Designing a nanobody against replication factor A protein 3

A glutamine near the C-terminus of replication factor A protein 3 from Chytridiomycetes offers a polar foothold amid leucines and phenylalanines. This helical patch and a short helix near the N-terminus form the site for our 122-residue nanobody. All structures and binding outcomes here are computed, not measured.

Target sequence, possibly a single domain: MNTPRVNSELIGNFKGKTVRIVGRVLSSMEDGTTILESSDGGQVKVKLTSTNGFQQDLYVEVIGKVESDMSIIESSTVEFGDAMDIDSYNKMVLLSLQFPDLF

Starting nanobody: QVQLQESGGGLVQAGGSLRLSCAASGNNFRVFVMGWYRQAPGKERELVAGIVDEDSTVYADSVKGRFTISRDNAKNTVYLQMNSLKPEDTAVYYCAVLVLRRGSSGYFYDYWGQGTQVTVSS

Co-folded model of the target and the binder:
Amino acid sequence: MNTPRVNSELIGNFKGKTVRIVGRVLSSMEDGTTILESSDGGQVKVKLTSTNGFQQDLYVEVIGKVESDMSIIESSTVEFGDAMDIDSYNKMVLLSLQFPDLF
Amino acid sequence: QVQLQESGGGLVQAGGSLRLSCAASGNNFRVFVMGWYRQAPGKERELVAGIVDEDSTVYADSVKGRFTISRDNAKNTVYLQMNSLKPEDTAVYYCAVLVLRRGSSGYFYDYWGQGTQVTVSS
């Protein structure tokens, strides 16, 4: 089964499910508490489990489970670096939710 | 609530063209994905085309090169230009949209039109 791609405007529909989200790190604390600026510009709280934190302003992909408060408990990450065409990524997220058979 | 009104269906000979329209109306919502599905008798509903904007579209393989999707954001209206129509394009065509409602942070909703019949005679 595909891991659905989400952003902050979409995440509520996925409570209890594993999702994929890409964002820019706004803050990341040593206890693993991380705030991402999602591809739609909104903020998503992520609790890291596999790493101690990220450098601010990196773009990262997080795979994790959406909690009832819309935060994500992380299970894996990929770092993309300090630049990304996040607007194009957001459009792909939107199409993938309505037309999942094509992605 | 969001309401969708499809129009533009009808009977056309093979090789002909039709243009479908779907207007979204209602209050306190923002449409961010619009698209078209179709369902022929005895078959499952299938995707035809979807659009976020002119640079972000998808098409079913069966319609690529023949159908073009577009949208007018000022009118919350999506269009499907269908060229080189074949009898196998005969179906009820449904407009579908993905929306955010004002005040519903983190949730999206999908809405569907009532459908418009397209019949392509051989």
């Amino acid at each position: 089964m595909n891991t659905p791609r989400v952003n902050s405007e979409l995440i509520g529909n996925f409570k209890g499910k594993t999702v994929r989200i890409v964002g820019r790190v706004l803050s990341s604390m040593e206890d693993g508490t991380t705030i991402l600026e999602s591809s739609d510009g909104g903020q998503v709280k992520v609790k890291l489990t596999s790493t101690n934190g990220f450098q601010q302003d990196l773009y990262v992909e997080v795979i994790g489970k959406v909690e009832s408060d819309m935060s994500i408990i992380e299970s894996s990450t990929v770092e993309f670096g300090d630049a990304m065409d996040i607007d194009s990524y957001n459009k792909m997220v939107l199409l993938s939710l309505q037309f999942p058979d094509l992605f | 609530q969001v309401q969708l009104q499809e129009s533009g269906g009808g009977l056309v000979q093979a090789g002909g063209s039709l243009r479908l329209s779907c207007a979204a109306s209602g209050n306190n919502f923002r449409v961010f994905v619009m698209g078209w599905y179709r369902q022929a008798p005895g078959k499952e509903r299938e995707l035809v085309a979807g659009i976020v904007d002119e640079d972000s579209t998808v098409y079913a393989d069966s319609v690529k090169g023949r159908f073009t999707i577009s949208r007018d954001n000022a009118k919350n209206t999506v269009y499907l230009q269908m060229n080189s129509l074949k009898p196998e394009d005969t179906a009820v065509y449904y407009c579908a949209v993905l929306v955010l409602r004002r005040g519903s942070s983190g949730y999206f909703y999908d809405y569907w039109g009532q459908g418009t019949q397209v019949t392509v005679s051989s």

Numbering is sequential along each chain, with no antibody scheme applied. That glutamine is target Gln98, whose backbone hydrogen-bonds to the nanobody's framework Tyr37. CDR2 and the framework cover target Lys91, Leu95, Phe99 and Leu102, while CDR3 runs along target Glu9 to Lys15. Each round mutates the nanobody and is compared with the parent sequence, the best design so far.

1. We begin in CDR3 with Gly106 to His and Phe108 to Tyr. The glycine makes backbone hydrogen bonds with target Ile11 and Gly12; the phenylalanine lies against target Leu10, Asn13, Phe14 and Leu97. The pair is predicted to bind better and becomes the parent sequence. His106 keeps the backbone bonds, adds a hydrogen bond to the target's Ser8 backbone and reaches its Met70, while Tyr108 preserves the old contacts. The histidine's added reach is a plausible cause, though neither mutation is tested alone.

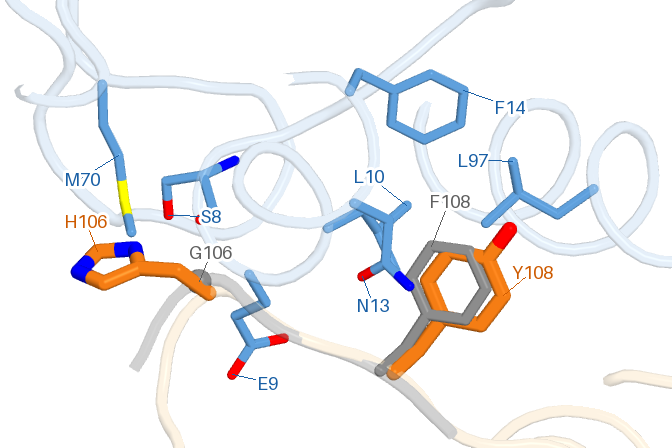
Gly106 to His and Phe108 to Tyr, with old side chains gray, new ones orange, and target residues including Ser8, Phe14 and Met70 blue. The close-ups each come from a single predicted structure, whose polar contacts are dashed; the discussion ignores those that don't recur across predictions.

2. Next come Asp53 to Thr in CDR2 and His106 to Tyr. The aspartate forms a salt bridge with target Lys91, and the histidine has the contacts just described. Predicted binding is far worse, and no reliable complex emerges. Threonine cannot supply the negative charge, and tyrosine may be too large beside the N-terminal helix; either could be responsible.

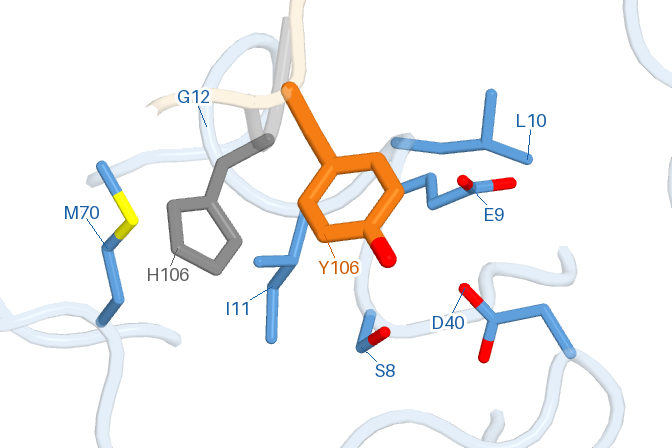
His106 to Tyr overlaid on the parent's pose, near target Ser8, Gly12 and Met70.

3. Leu100 to Ile and Tyr107 to Trp both fall in CDR3. The leucine rests on target Glu9. The tyrosine pairs backbones with that glutamate, lies over target Gly12, Asn13 and Met70, and hydrogen-bonds to target Lys15. This variant is predicted to bind worse. Ile100 still meets Glu9, but Trp107 loses Lys15 and Met70, suggesting that a larger ring does not replace the phenol.

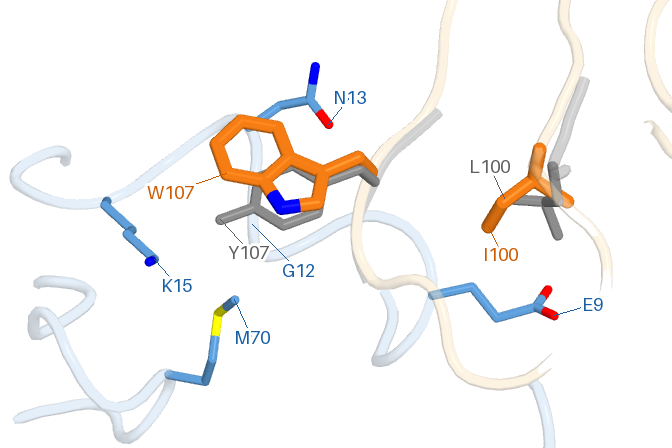
Leu100 to Ile and Tyr107 to Trp beside target Glu9, Lys15 and Met70.

4. Asp53 to Arg alters the partner of target Lys91, and Tyr108 to Met replaces the ring against target Leu10, Phe14 and Leu97. The prediction is for far worse binding, with no dependable placement. Arginine would face a like charge, and flexible methionine may fill the hydrophobic patch less well than a ring.

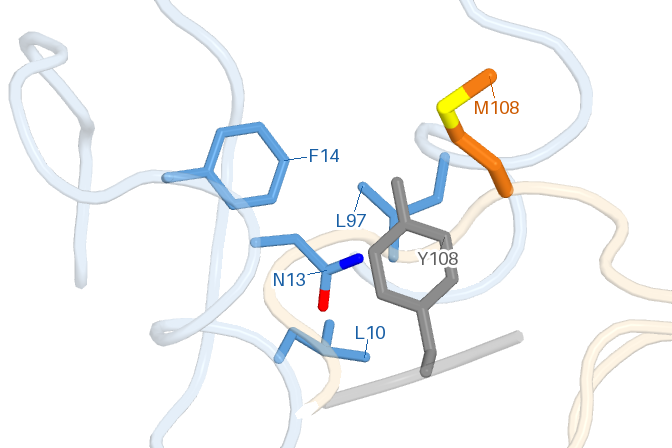
Tyr108 to Met laid onto the parent's pose, with target Leu10, Asn13, Phe14 and Leu97.

5. This round combines Gly50 to Met in CDR2 with Leu98 to Trp in CDR3. The glycine grazes target Leu95 and Phe99; the leucine sits against target Leu97 and Gln98. Together they are predicted to bind far worse, and the nanobody finds no convincing position. Both add bulk facing the C-terminal helix, so crowding is a reasonable guess.

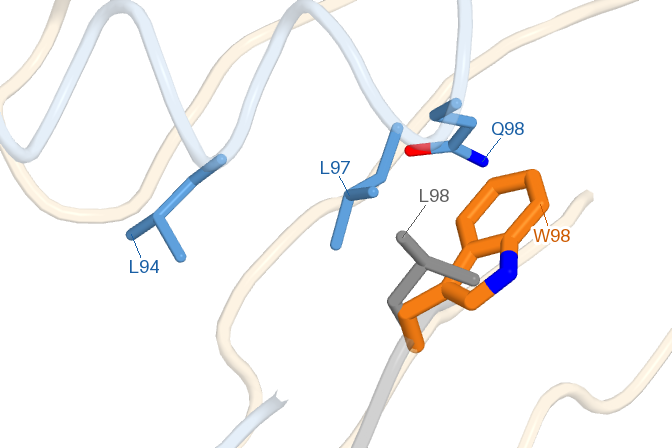
Leu98 to Trp superimposed on the parent's pose, near target Leu94, Leu97 and Gln98.

6. Phe32 to Leu in CDR1 accompanies Asp110 to Arg in CDR3. The phenylalanine touches target Leu10 and Leu94, whereas the aspartate has no consistent partner. The result is predicted to bind better, and both mutations join the parent sequence. Leu32 retains only Leu94, while Arg110 hydrogen-bonds to the backbone of target Leu97. A long donor side chain suits the free carbonyls near a helix end, which may explain the gain, although the leucine could also contribute.

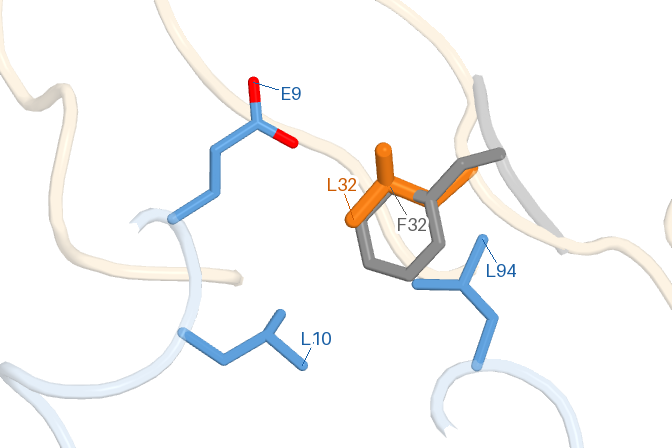
Phe32 to Leu beside target Glu9, Leu10 and Leu94.

7. In CDR3 we have Val97 to Ile, at a residue that only brushes target Gln98, and Leu100 to Tyr, at one resting on target Glu9. The variant is predicted to bind far worse. Both new side chains touch what their predecessors did, so the contacts leave the drop unexplained.

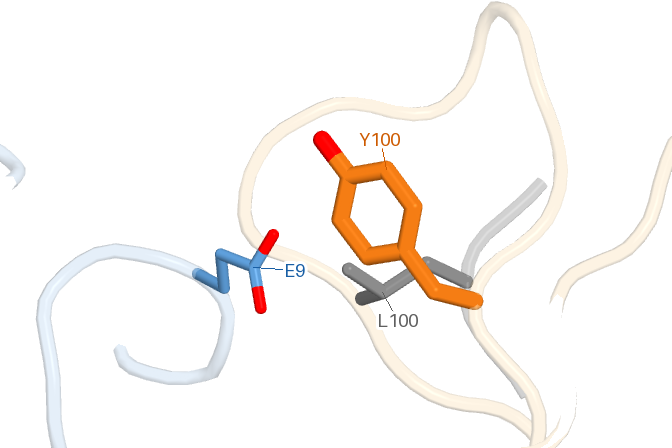
Leu100 to Tyr next to target Glu9.

8. Thr57 to Ile changes a CDR2 residue in marginal contact with target Leu95, and Tyr109 to Asp a CDR3 residue with no regular target contact. Modelled binding comes out far worse. Neither replacement engages the target. Arg110 now leans on target Gln98, but the nanobody's Leu98 loses target Leu97 and Gln98. The effect may be indirect, perhaps because Tyr109 supports the shape of CDR3.

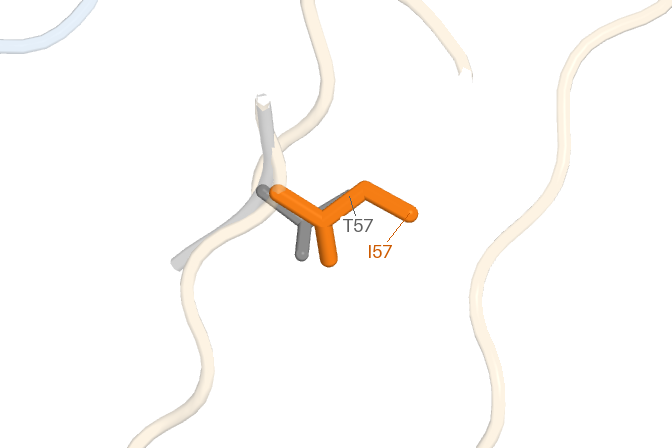
Thr57 to Ile, with no target residue close enough to draw.

9. Ser104 to Arg and Ser105 to Pro are neighbors in CDR3. The first serine has no lasting contact, and the second skims target Ser8 and Glu9. Predicted binding is about the same, so the parent sequence stays. Arg104 finds no partner. Pro105 settles on target Gly12 and Met70, but His106 loses its hydrogen bonds to target Ser8 and Gly12. Gains and losses appear to cancel.

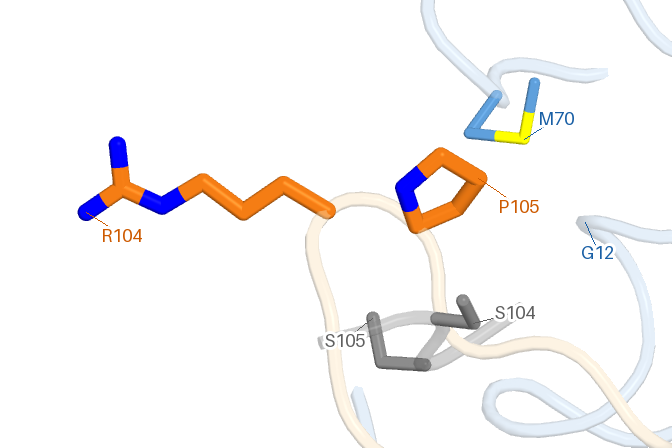
Ser104 to Arg and Ser105 to Pro near target Gly12 and Met70, with the parent laid onto the new pose.

10. Gly50 to Phe adds a ring where glycine skirts target Leu95 and Phe99, and Tyr107 to His shortens the residue reaching target Lys15 and Met70. This design is predicted to bind far worse. Phe50 meets target Gln98 and Phe99, but the nanobody's Leu47 and Val58 lose target Leu102, as though the ring wedges the surfaces apart. His107 bonds to the target's Gly12 backbone but gives up its Glu9, Lys15 and Met70.

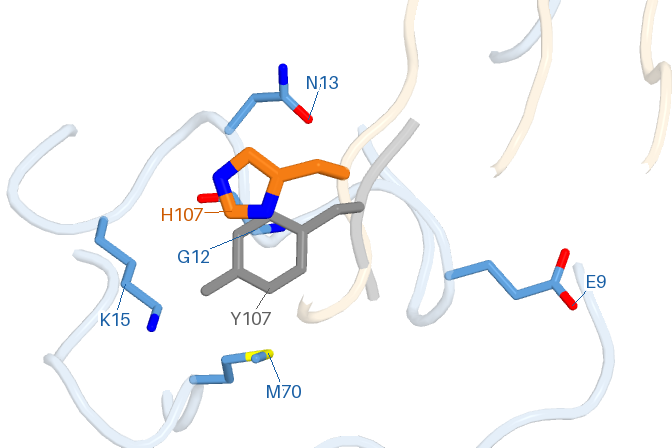
Tyr107 to His among target Glu9, Gly12, Asn13, Lys15 and Met70.

11. Arg30 to Tyr changes the CDR1 residue salt-bridged to target Glu9, while His106 to Ile changes the one contacting target Ser8, Gly12 and Met70. Far worse binding is predicted, without a trustworthy pose. Tyrosine lacks the positive charge and isoleucine has no side-chain hydrogen bonding, so the hold on the N-terminal helix may weaken at both positions.

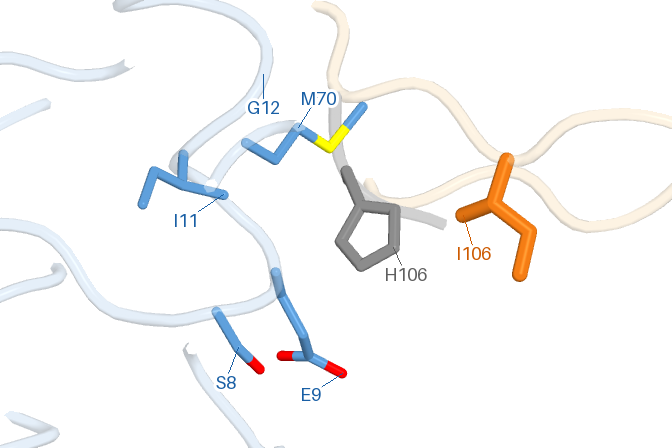
His106 to Ile placed on the parent's pose, near target Ser8, Gly12 and Met70.

12. Ser105 to Thr is paired with Tyr107 to Ala. The serine lightly touches target Ser8 and Glu9, and the tyrosine spans target Gly12, Asn13, Lys15 and Met70. The combination is predicted to bind worse. Thr105 just reaches Met70, and Ala107 keeps only the backbone bond to target Glu9. Losing the ring's contacts is the likely cost.

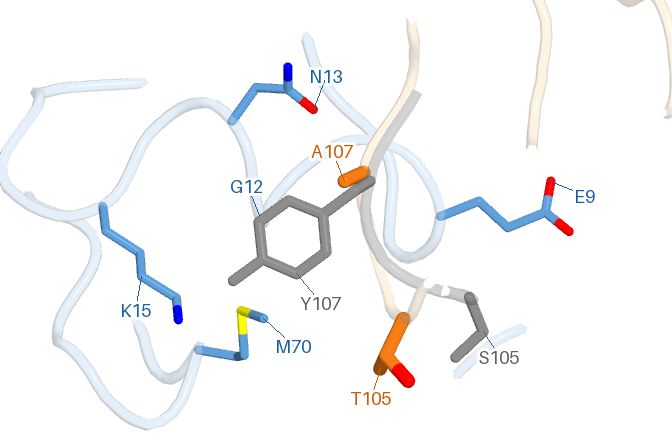
Ser105 to Thr and Tyr107 to Ala, with target Glu9, Lys15 and Met70.

13. At the end of CDR1 come Met34 to Ile and Gly35 to Arg. Both original residues lie at the edge of contact with target Gln98, the glycine also with target Phe99. Binding is predicted to be far worse, and no credible complex forms. There may be no room for arginine here, though the isoleucine could also disturb the nanobody's core.

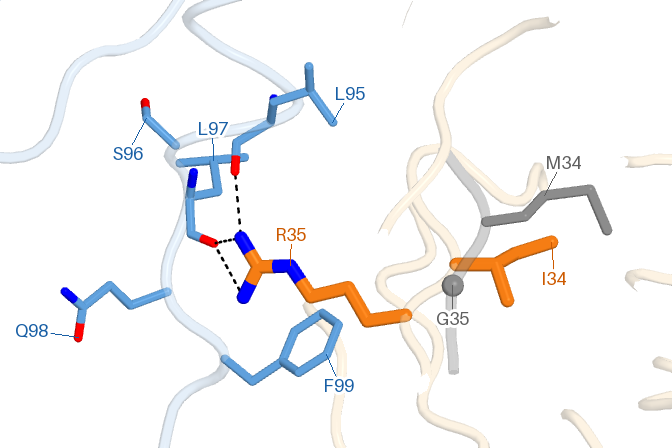
Met34 to Ile and Gly35 to Arg near target Leu95, Gln98 and Phe99.

14. Leu98 to Ser and Arg110 to Tyr both concern target Leu97: the leucine lies against it and target Gln98, and the arginine bonds to its backbone. The pair is predicted to bind far worse. Ser98 hydrogen-bonds to target Gln98 and Tyr110 keeps the backbone bond, yet His106 loses target Ser8, Gly12 and Met70. The new polar contacts seem not to offset the missing leucine and the changes farther along CDR3.

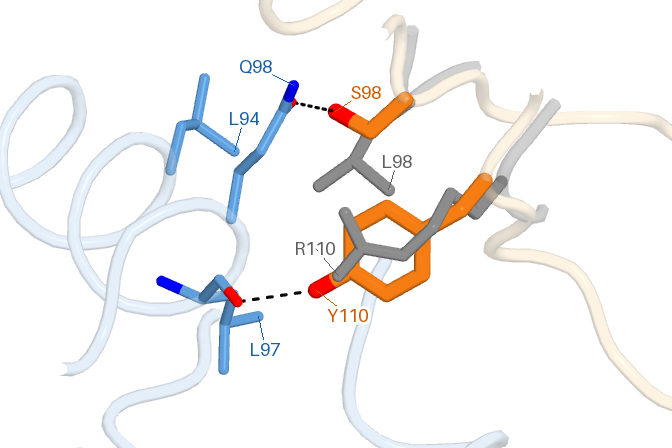
Leu98 to Ser and Arg110 to Tyr beside target Leu94, Leu97 and Gln98.

15. Ile51 to Pro affects a CDR2 residue in faint contact with target Leu95, and Ala96 to Thr a CDR3 residue whose backbone bonds to target Gln98. The prediction is for worse binding. Pro51 presses on Leu95 and Thr96 keeps the bond, but the nanobody's Val58 loses target Phe99. Proline may distort the strand leading into CDR2.

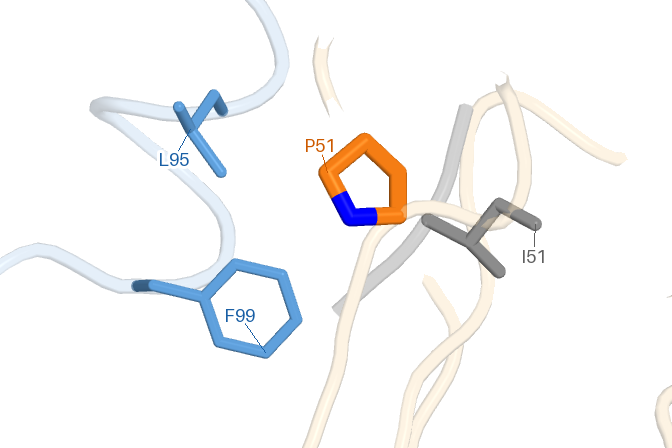
Ile51 to Pro near target Leu95 and Phe99.

16. Leu98 to Gln comes with Tyr108 to Met. Both original side chains touch target Leu97, the leucine also reaching target Gln98 and the tyrosine target Leu10, Asn13 and Phe14. This variant is predicted to bind far worse. The new glutamine touches only target Gln98, while Met108 keeps Leu10 and a backbone bond to Asn13. Neither covers target Leu97 and Phe14 is released, which probably weakens the hydrophobic center.

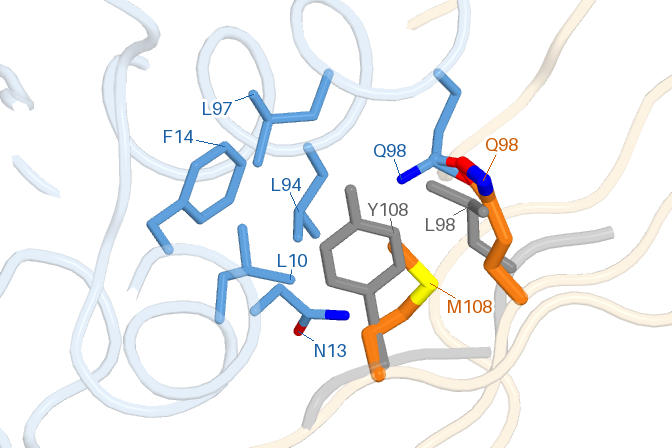
Leu98 to Gln and Tyr108 to Met, with target Leu10, Phe14, Leu97 and Gln98.

17. Leu98 to Lys puts a charge where leucine meets target Leu97 and Gln98, and Tyr107 to Phe removes the hydroxyl from the residue bonded to target Lys15. Computed binding is far worse. Lys98 keeps both contacts and adds a bond to the Leu97 backbone, but partly burying its charge may be costly. Phe107 retains only target Gly12 and Asn13, suggesting that the hydroxyl helps seat the ring.

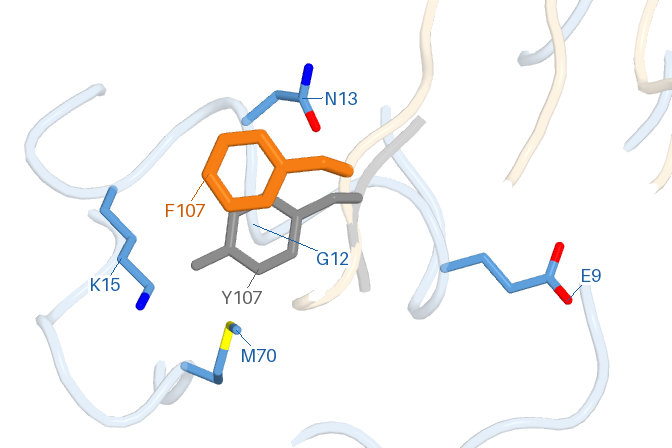
Tyr107 to Phe beside target Glu9, Gly12, Asn13, Lys15 and Met70.

18. Gly50 to Ile and Asp53 to Trp enlarge CDR2 residues, one just touching target Leu95 and Phe99, the other salt-bridged to target Lys91. The design is predicted to bind far worse and has no well-defined pose. As in earlier rounds at these positions, crowding or the loss of the acidic partner could account for it.

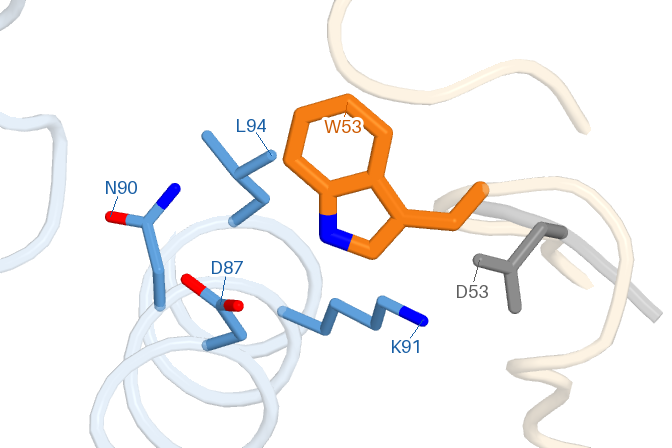
Asp53 to Trp overlaid on the parent's pose, near target Asp87, Lys91 and Leu94.

The best design is that of round 6, carrying Phe32 to Leu, Gly106 to His, Phe108 to Tyr and Asp110 to Arg. It is predicted to bind far better than the starting nanobody, with moderate confidence in the modelled interface.

Final nanobody: QVQLQESGGGLVQAGGSLRLSCAASGNNFRVLVMGWYRQAPGKERELVAGIVDEDSTVYADSVKGRFTISRDNAKNTVYLQMNSLKPEDTAVYYCAVLVLRRGSSHYYYRYWGQGTQVTVSS

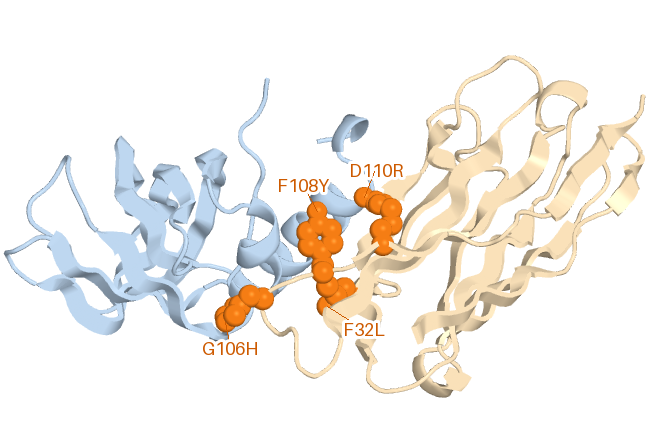
The final complex, with the target pale blue, the nanobody pale orange and the mutated side chains as orange spheres.

Because mutations came in pairs, preferences at single positions remain inferences. Along the target's N-terminal helix, the predictions favor a CDR3 that pairs backbones with target Glu9, Gly12 and Asn13. That loop does best with histidine at 106, tyrosine at 107 to reach target Lys15 and Met70, and an aromatic ring at 108 against target Leu10, Phe14 and Leu97.

On the C-terminal side, they favor leucine at nanobody position 98 and a hydrogen-bond donor such as Arg110 for the target's Leu97 backbone. The nanobody's Tyr37, Leu47, Val52 and Val58, never varied, cover the hydrophobic stretch from target Leu94 to Leu102. Complementary charges flank the site, with nanobody Arg30 facing target Glu9 and nanobody Asp53 facing target Lys91.

The predictions argue against removing those charges, adding bulk at nanobody Gly35 or Gly50, or making its Leu98 polar or much larger. They also discourage trading the rings at 107 and 108 for side chains that cover less of the target.